A tryptophan on a β-strand was the most distinctive residue of this site, lying among tyrosines, histidines and a glutamate-rich loop. The target was a DUF4160 domain-containing protein from a Flavobacteriales bacterium, and the binder was a nanobody.

Target sequence: MAPKAIKPDVEGYAFYFWSEEGAEPPHVHVNKGDGHAKWWLLPEPVEVYSYGFKKQERKRIYELINTHHGTIIKAWNSHFKRQ

Starting nanobody: QVQLQESGGGLVQAGGSLRLSCAASGSSISGLAMGWYRQAPGKEREFVATILSNGKTYYADSVKGRFTISRDNAKNTVYLQMNSLKPEDTAVYYCAVPDPRRYSGGRPSYYWGQGTQVTVSS

In silico complex, binder last:
Amino acid sequence: MAPKAIKPDVEGYAFYFWSEEGAEPPHVHVNKGDGHAKWWLLPEPVEVYSYGFKKQERKRIYELINTHHGTIIKAWNSHFKRQ
Amino acid sequence: QVQLQESGGGLVQAGGSLRLSCAASGSSISGLAMGWYRQAPGKEREFVATILSNGKTYYADSVKGRFTISRDNAKNTVYLQMNSLKPEDTAVYYCAVPDPRRYSGGRPSYYWGQGTQVTVSS
């Protein structure tokens, strides 16, 4: 099971990591329904790709990542033990 | 749908340079992020570099300042310029492109090339 970066899901969006990607720069995957996205977190959130999300959903995901930015970074560091 | 072919690997002495190429076929890469990964014998595959569709780049700390990723969308090709090579850079280098439309079981899907060997002698 992929570890969640934010618990519980926010507005139906799951924010999670893949353990196989711990060597990459800090990032988060987002899923809701058929929608999937990957966002890098530093120095600021950047959308890597998005599929199945409408324009307004992509904007909302950006807002949520900014609101939870510190939490997601902390979860990343805790899970992958990267300093 | 996307097929990736790496080239440009070889044997080089420490301090030397190589330029890897990754030619994509089957679909345009212009709207996609592209990445380079490497795997040394007995080790897990590790991230090397990525270039986003808008040209923004990211590098693993171990290669930052020595490697440069670039893309030529007209040639459907991504490059990795590797300078100041060290024996620790010895690995099979793979290019990859994500395909979020081929999402499986919560796992993101990637197209991978077959890899090109880079060997750096001291």

All structures and outcomes here were computed, and none was checked in the laboratory. Numbering runs sequentially along each chain, without an antibody scheme.

That tryptophan, target W40, initially lay against binder F47, T50 and Y58. The nanobody's framework met the acidic loop at target E24, its CDR2 reached target V46 and V48, and its CDR3 spread from target Y16 and W18 across to Y49 and Y51. Each variant mutated the running best, at first the starting nanobody, and was compared with it.

## Variant 1: L52Q

With L52Q in CDR2, the nanobody was expected to be a stronger binder. The leucine had rested against target V48. Glutamine kept that contact and added a hydrogen bond to the backbone of target E47, suggesting that this strand suited a side chain with a polar tip. Binder L32 and A33 also gained contacts with target Y51 and Y49, although binder Y110 lost its hydrogen bond to target K38. L52Q was carried forward.

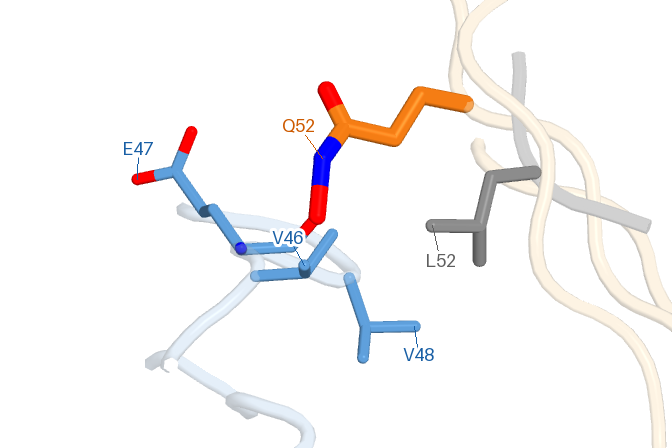
L52Q beside target V46, E47 and V48, with the old side chain gray, the new one orange and the target's residues blue. Here and below, any dashes link polar atoms that lie close in one sampled model; some don't hold up in repeat predictions, and the text doesn't count them.

## Variant 2: Y58F+Y110D

Y58F+Y110D was expected to make a much weaker binder. Binder Y58, in CDR2, had touched target P25 and W40 and hydrogen-bonded to the backbone of target L42, while binder Y110, in CDR3, had leaned on target E21. The variant could not be placed reliably on the target. A missing hydroxyl and a new negative charge near a glutamate were both plausible causes.

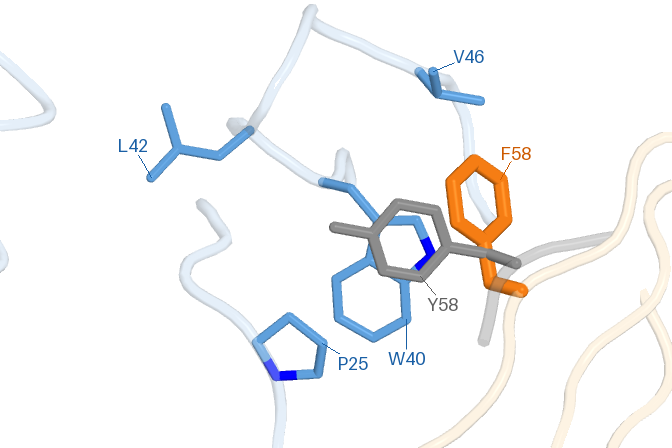
Y58F with target P25, W40, L42 and V46.

## Variant 3: Y58F

On its own, Y58F gave what was expected to be a weaker binder. Phenylalanine preserved the ring contacts with target P25 and W40 but had no hydroxyl to offer the target L42 backbone, which probably explained the cost. Binder Y103 also lost a hydrogen bond to target Y16. The milder decline implied that Y110D had added to the damage in variant 2.

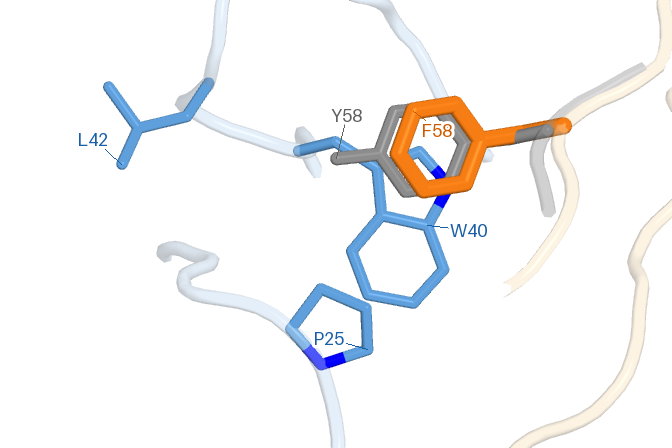
Y58F near target P25, W40 and L42.

## Variant 4: Y58P

A far weaker binder was expected from Y58P. No credible complex emerged, so the new contacts were unknown. Proline lacks both the aromatic ring that had met target W40 and the hydroxyl that had reached target L42, and it may also have distorted the binder's backbone.

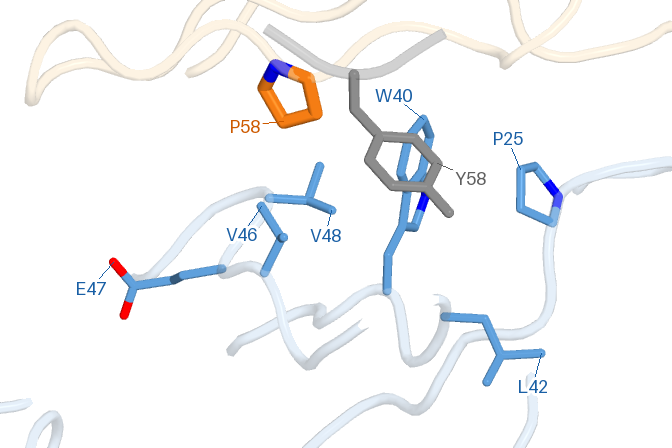
Y58P and target P25, W40, L42 and V46 to V48.

## Variant 5: Y58I+P100V

The pair Y58I+P100V was expected to yield a weaker binder. Isoleucine touched target W40 and V46 but gave up target P25 and the hydrogen bond to target L42. In CDR3, valine met target Y51 as proline had. Binder E44 and R45 also lost contacts with the acidic loop. The result fitted a preference for tyrosine at 58, though P100V could have contributed.

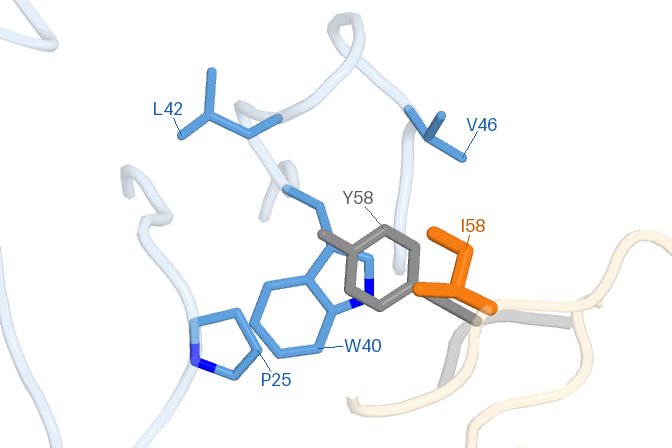
Y58I among target P25, W40, L42 and V46.

## Variant 6: L32F+Y103E+P108I

L32F+Y103E+P108I was expected to be a much weaker binder than the running best. Binder L32, in CDR1, had touched target Y51. In CDR3, Y103 had engaged target Y16 and H36, and P108 had sat against target W18 and H29. All three mutations thus altered contacts with aromatic side chains, and without a dependable model of the complex, none could be singled out.

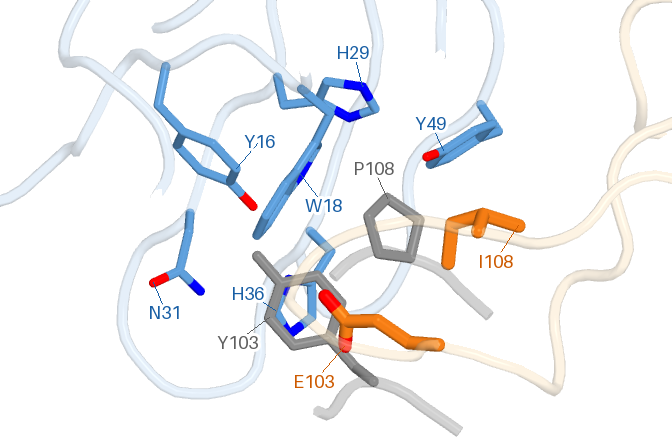
P108I and Y103E with target Y16, W18, H29 and H36.

## Variant 7: P98V+G105R

Two CDR3 mutations, P98V+G105R, produced what was expected to be a stronger binder. Proline had touched target Y49, whereas valine reached both Y49 and Y51, a reasonable fit for a branched hydrophobic group. Neither glycine nor arginine at 105 held a persistent contact. Elsewhere, hydrogen bonds formed from binder T50 to target W40 and from binder Y110 to target K38. Their separate effects were unknown, and both mutations were kept.

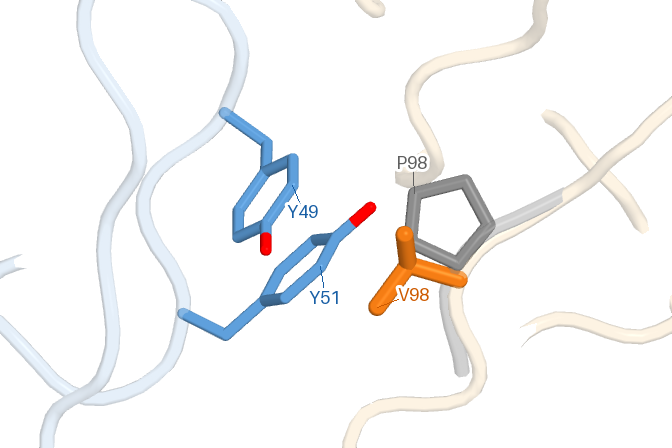
P98V beside target Y49 and Y51.

## Variant 8: Q52I+Y110E

After Q52I+Y110E, the expectation was a far weaker binder. Isoleucine still met target V48 but could not hydrogen-bond to target E47. Binder Y110 had hydrogen-bonded to target E21 and K38, and its replacement put a negative charge close to target E21 and E24. The nanobody moved, and its CDR1 lost contact with target Y51. Repulsion and the missing polar contact may both have mattered.

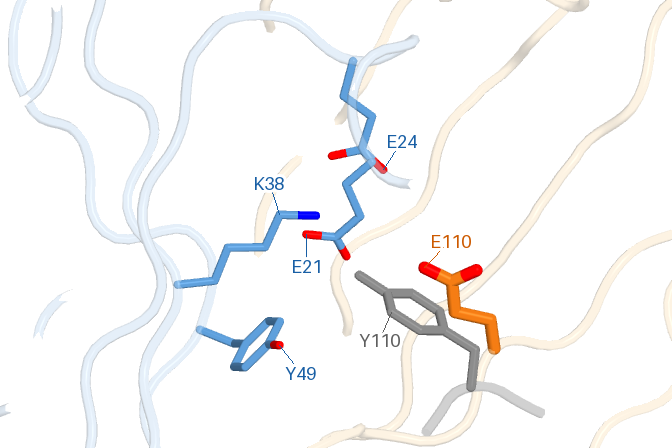
Y110E near target E21, E24 and K38.

## Variant 9: L32F+Y103G

The nanobody carrying L32F+Y103G was expected to be a stronger binder. Phenylalanine touched target Y51 just as leucine had, while glycine gave up the contacts of binder Y103 with target H36 and Y49. CDR3 found new partners: the binder G106 backbone hydrogen-bonded to target H36, binder R107 hydrogen-bonded to target Y16, and binder P108 left target W18 and met H36. Removing the ring perhaps let the loop resettle, although L32F was not tested separately. Both joined the running best.

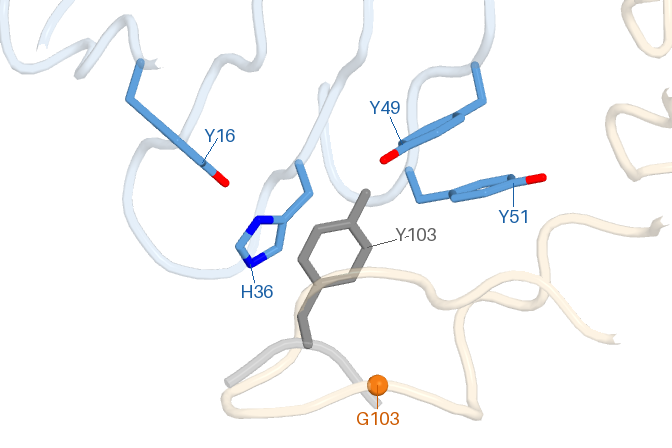
Y103G with target Y16, H36, Y49 and Y51.

## Variant 10: Q52G

Q52G was expected to leave a much weaker binder. Glutamine had lain against target E47 and hydrogen-bonded to it, whereas glycine only grazed target V48. The nanobody repositioned, and binder F32 and A33 lost their hold on target Y51. The side chain at 52 therefore seemed to help anchor the binder along this strand.

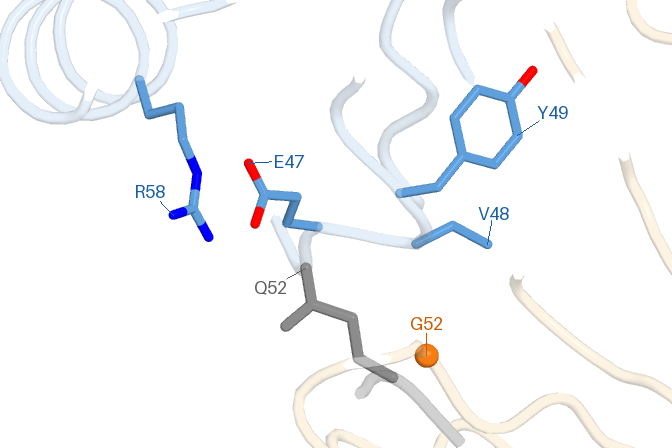
Q52G near target E47, V48 and Y49.

## Variant 11: F32L+G106R+P108A

Together, F32L+G106R+P108A gave what was expected to be a stronger binder. The restored leucine at 32 made no lasting contact, so the phenylalanine's contact with target Y51 was lost. At 106, a backbone hydrogen bond to target H36 gave way to one with target Y16, and arginine also hydrogen-bonded to target N31.

Proline at 108 had touched target H36, Y49 and Y51. Alanine retained only Y49 but added a backbone hydrogen bond to it, plausibly helped by the amide hydrogen that proline lacks. All three mutations were carried forward, with the credit undivided.

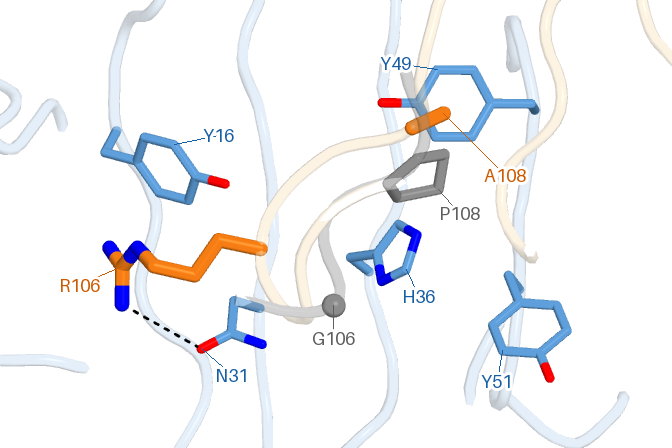
P108A and G106R with target Y16, N31, H36 and Y49.

## Variant 12: T57L+A108P

T57L+A108P was expected to be a far weaker binder. Binder T57, in CDR2, had only brushed target V46, while binder A108 had lain against target Y49 and bonded to it through the backbone. The variant had no trustworthy placement. Proline may have broken that bond, but earlier running bests had tolerated it, so the leucine was also suspect.

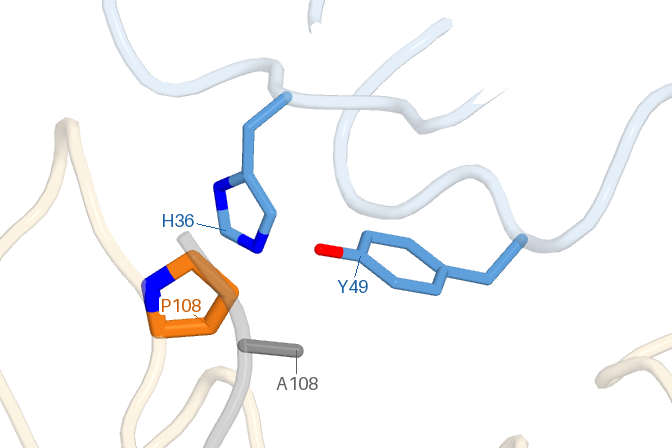
A108P beside target H36 and Y49.

## Variant 13: T57L+R106G

A much weaker binder was also expected with T57L+R106G, and its position on the target was unresolved. Glycine removed the side chain of binder R106, which had hydrogen-bonded to target N31. Yet glycine had served at 106 before, so either the loop now relied on arginine or T57L was harmful.

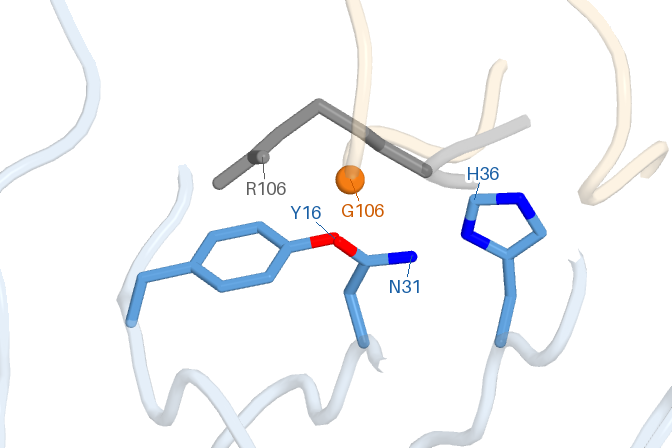
R106G near target Y16, N31 and H36.

## Variant 14: R106Q+A108R

With R106Q+A108R, the design was expected to be a far weaker binder. Glutamine abandoned target Y16 and N31 for target M1. Arginine at 108 left target Y49, touched target W18 and formed a salt bridge with target E21. The nanobody sat differently, and binder Y37, E44 and R45 lost contacts with the acidic loop. The new salt bridge apparently could not repay those losses.

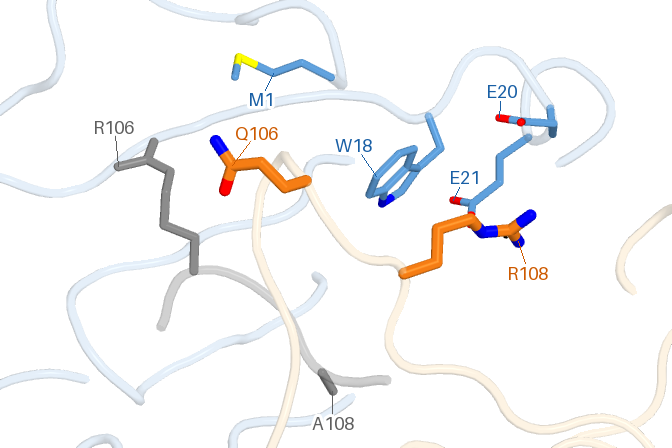
A108R and R106Q with target M1, W18, E20 and E21, the old binder laid onto the new pose.

## Variant 15: T57L+R106G+A108P

The combination T57L+R106G+A108P was expected to make a much weaker binder. It replaced the CDR3 residues that had bonded to target Y16, N31 and Y49, and no convincing complex resulted. Because glycine and proline had worked together in variant 9, suspicion of T57L grew. However, it was never tested alone, and the threonine's faint contact did not explain such a loss.

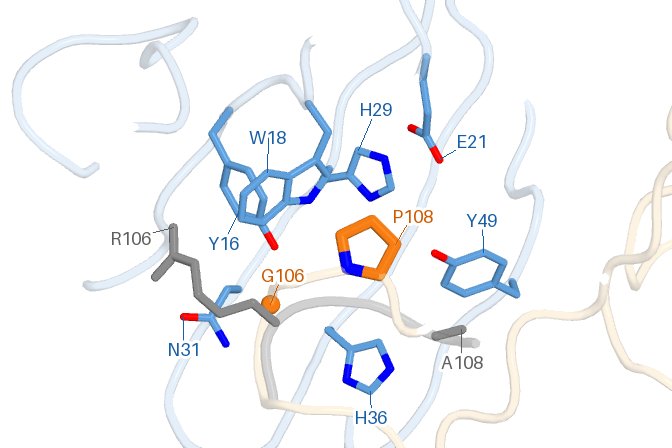
R106G and A108P among target Y16, W18, N31, H36 and Y49.

## Variant 16: Q52G

Tried on the current running best, Q52G was again expected to give a far weaker binder. The hydrogen bond to target E47 vanished, and contact with target V48 became marginal. Binder S53 formed hydrogen bonds to the target V48 backbone, but binder Y37 and R45 lost contacts with the acidic loop. Glutamine at 52 thus appeared to support even distant parts of the interface.

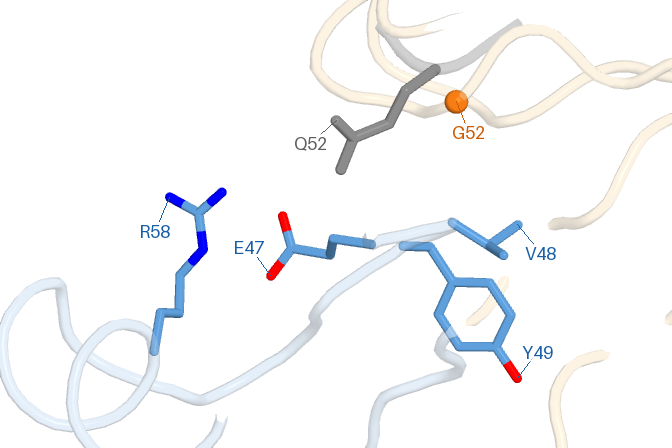
Q52G alongside target E47, V48 and Y49.

## Variant 17: A33Q+R106K+A108I

For A33Q+R106K+A108I, the expected result was a much weaker binder. Binder A33, in CDR1, had lightly touched target V48 and Y49, and binder A108 had also adjoined Y49, so larger side chains may have crowded that area. Lysine kept the charge of binder R106 but lacked its branched hydrogen-bonding group. The modelled complex was too uncertain to distinguish these explanations.

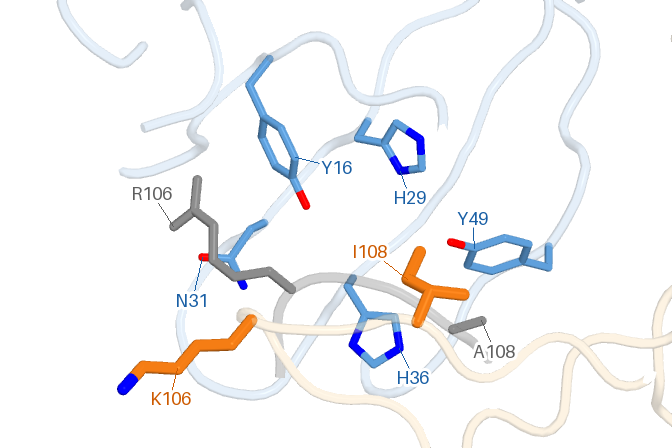
A108I and R106K with target Y16, N31, H36 and Y49, the variant laid onto the earlier design's pose.

## Variant 18: T57I+A108E+Y110I

T57I+A108E+Y110I was expected to be a far weaker binder. It put a bulkier group near target V46, a charge where alanine had met target Y49, and an isoleucine in place of the tyrosine that had touched target E21 and hydrogen-bonded to target K38. No reliable arrangement was found, and any of the three could have been responsible.

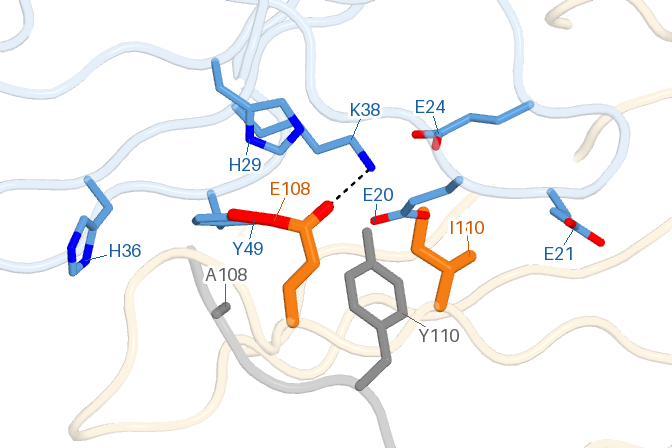
A108E and Y110I near target E21, E24, K38 and Y49.

## Variant 19: K56P

K56P, in CDR2, was expected to be about as strong a binder as the running best. Lysine had rested against target V46, and proline made no consistent contact, suggesting that this interaction contributed little. The mutation was not kept.

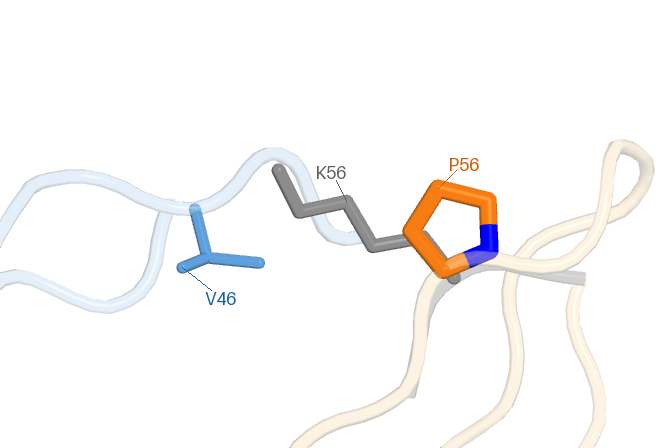
K56P beside target V46.

## What this target wants

The best design overall was variant 11, expected to be a much stronger binder than the starting nanobody. It carried L52Q+P98V+Y103G+G105R+G106R+P108A, and its interface was modelled with confidence.

Final nanobody: QVQLQESGGGLVQAGGSLRLSCAASGSSISGLAMGWYRQAPGKEREFVATIQSNGKTYYADSVKGRFTISRDNAKNTVYLQMNSLKPEDTAVYYCAVVDPRRGSRRRASYYWGQGTQVTVSS

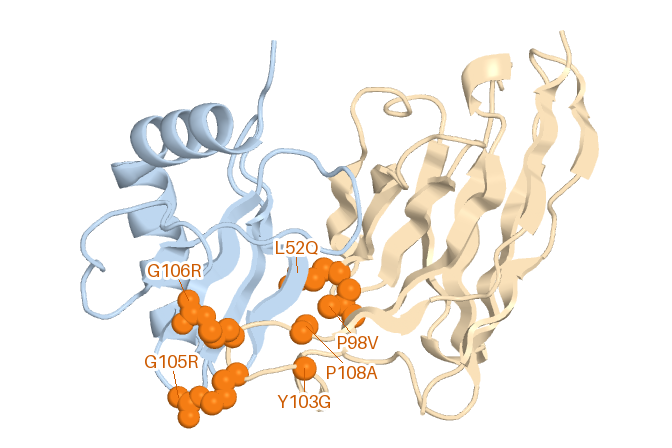
The whole final complex, with the target pale blue, the binder pale orange and the side chains that differ from the start as orange spheres.

The predictions favored two CDR2 residues most clearly, since single mutations tested both. Binder position 52 needed a side chain like glutamine, able to touch target V48 and hydrogen-bond to target E47. Position 58 did best as tyrosine, with its ring against target P25 and W40 and its hydroxyl reaching the target L42 backbone. Binder K56 appeared dispensable. In the framework, binder Y37, E44, R45 and F47 held the acidic loop, though none was mutated.

In CDR3, where the evidence came from combined mutations, the predictions favored valine at 98 and alanine at 108 against target Y49, and a glycine at 103. They also favored arginines at 105 and 106, bonding to target H36, Y16 and N31 largely through the backbone, and tyrosine at 110 between target E21 and K38.

The predictions argued against glycine at binder position 52 and against removing the hydroxyl or ring at 58. More tentatively, they advised avoiding acidic residues at 110, large or charged side chains at 108, and bulky hydrophobic ones at 57.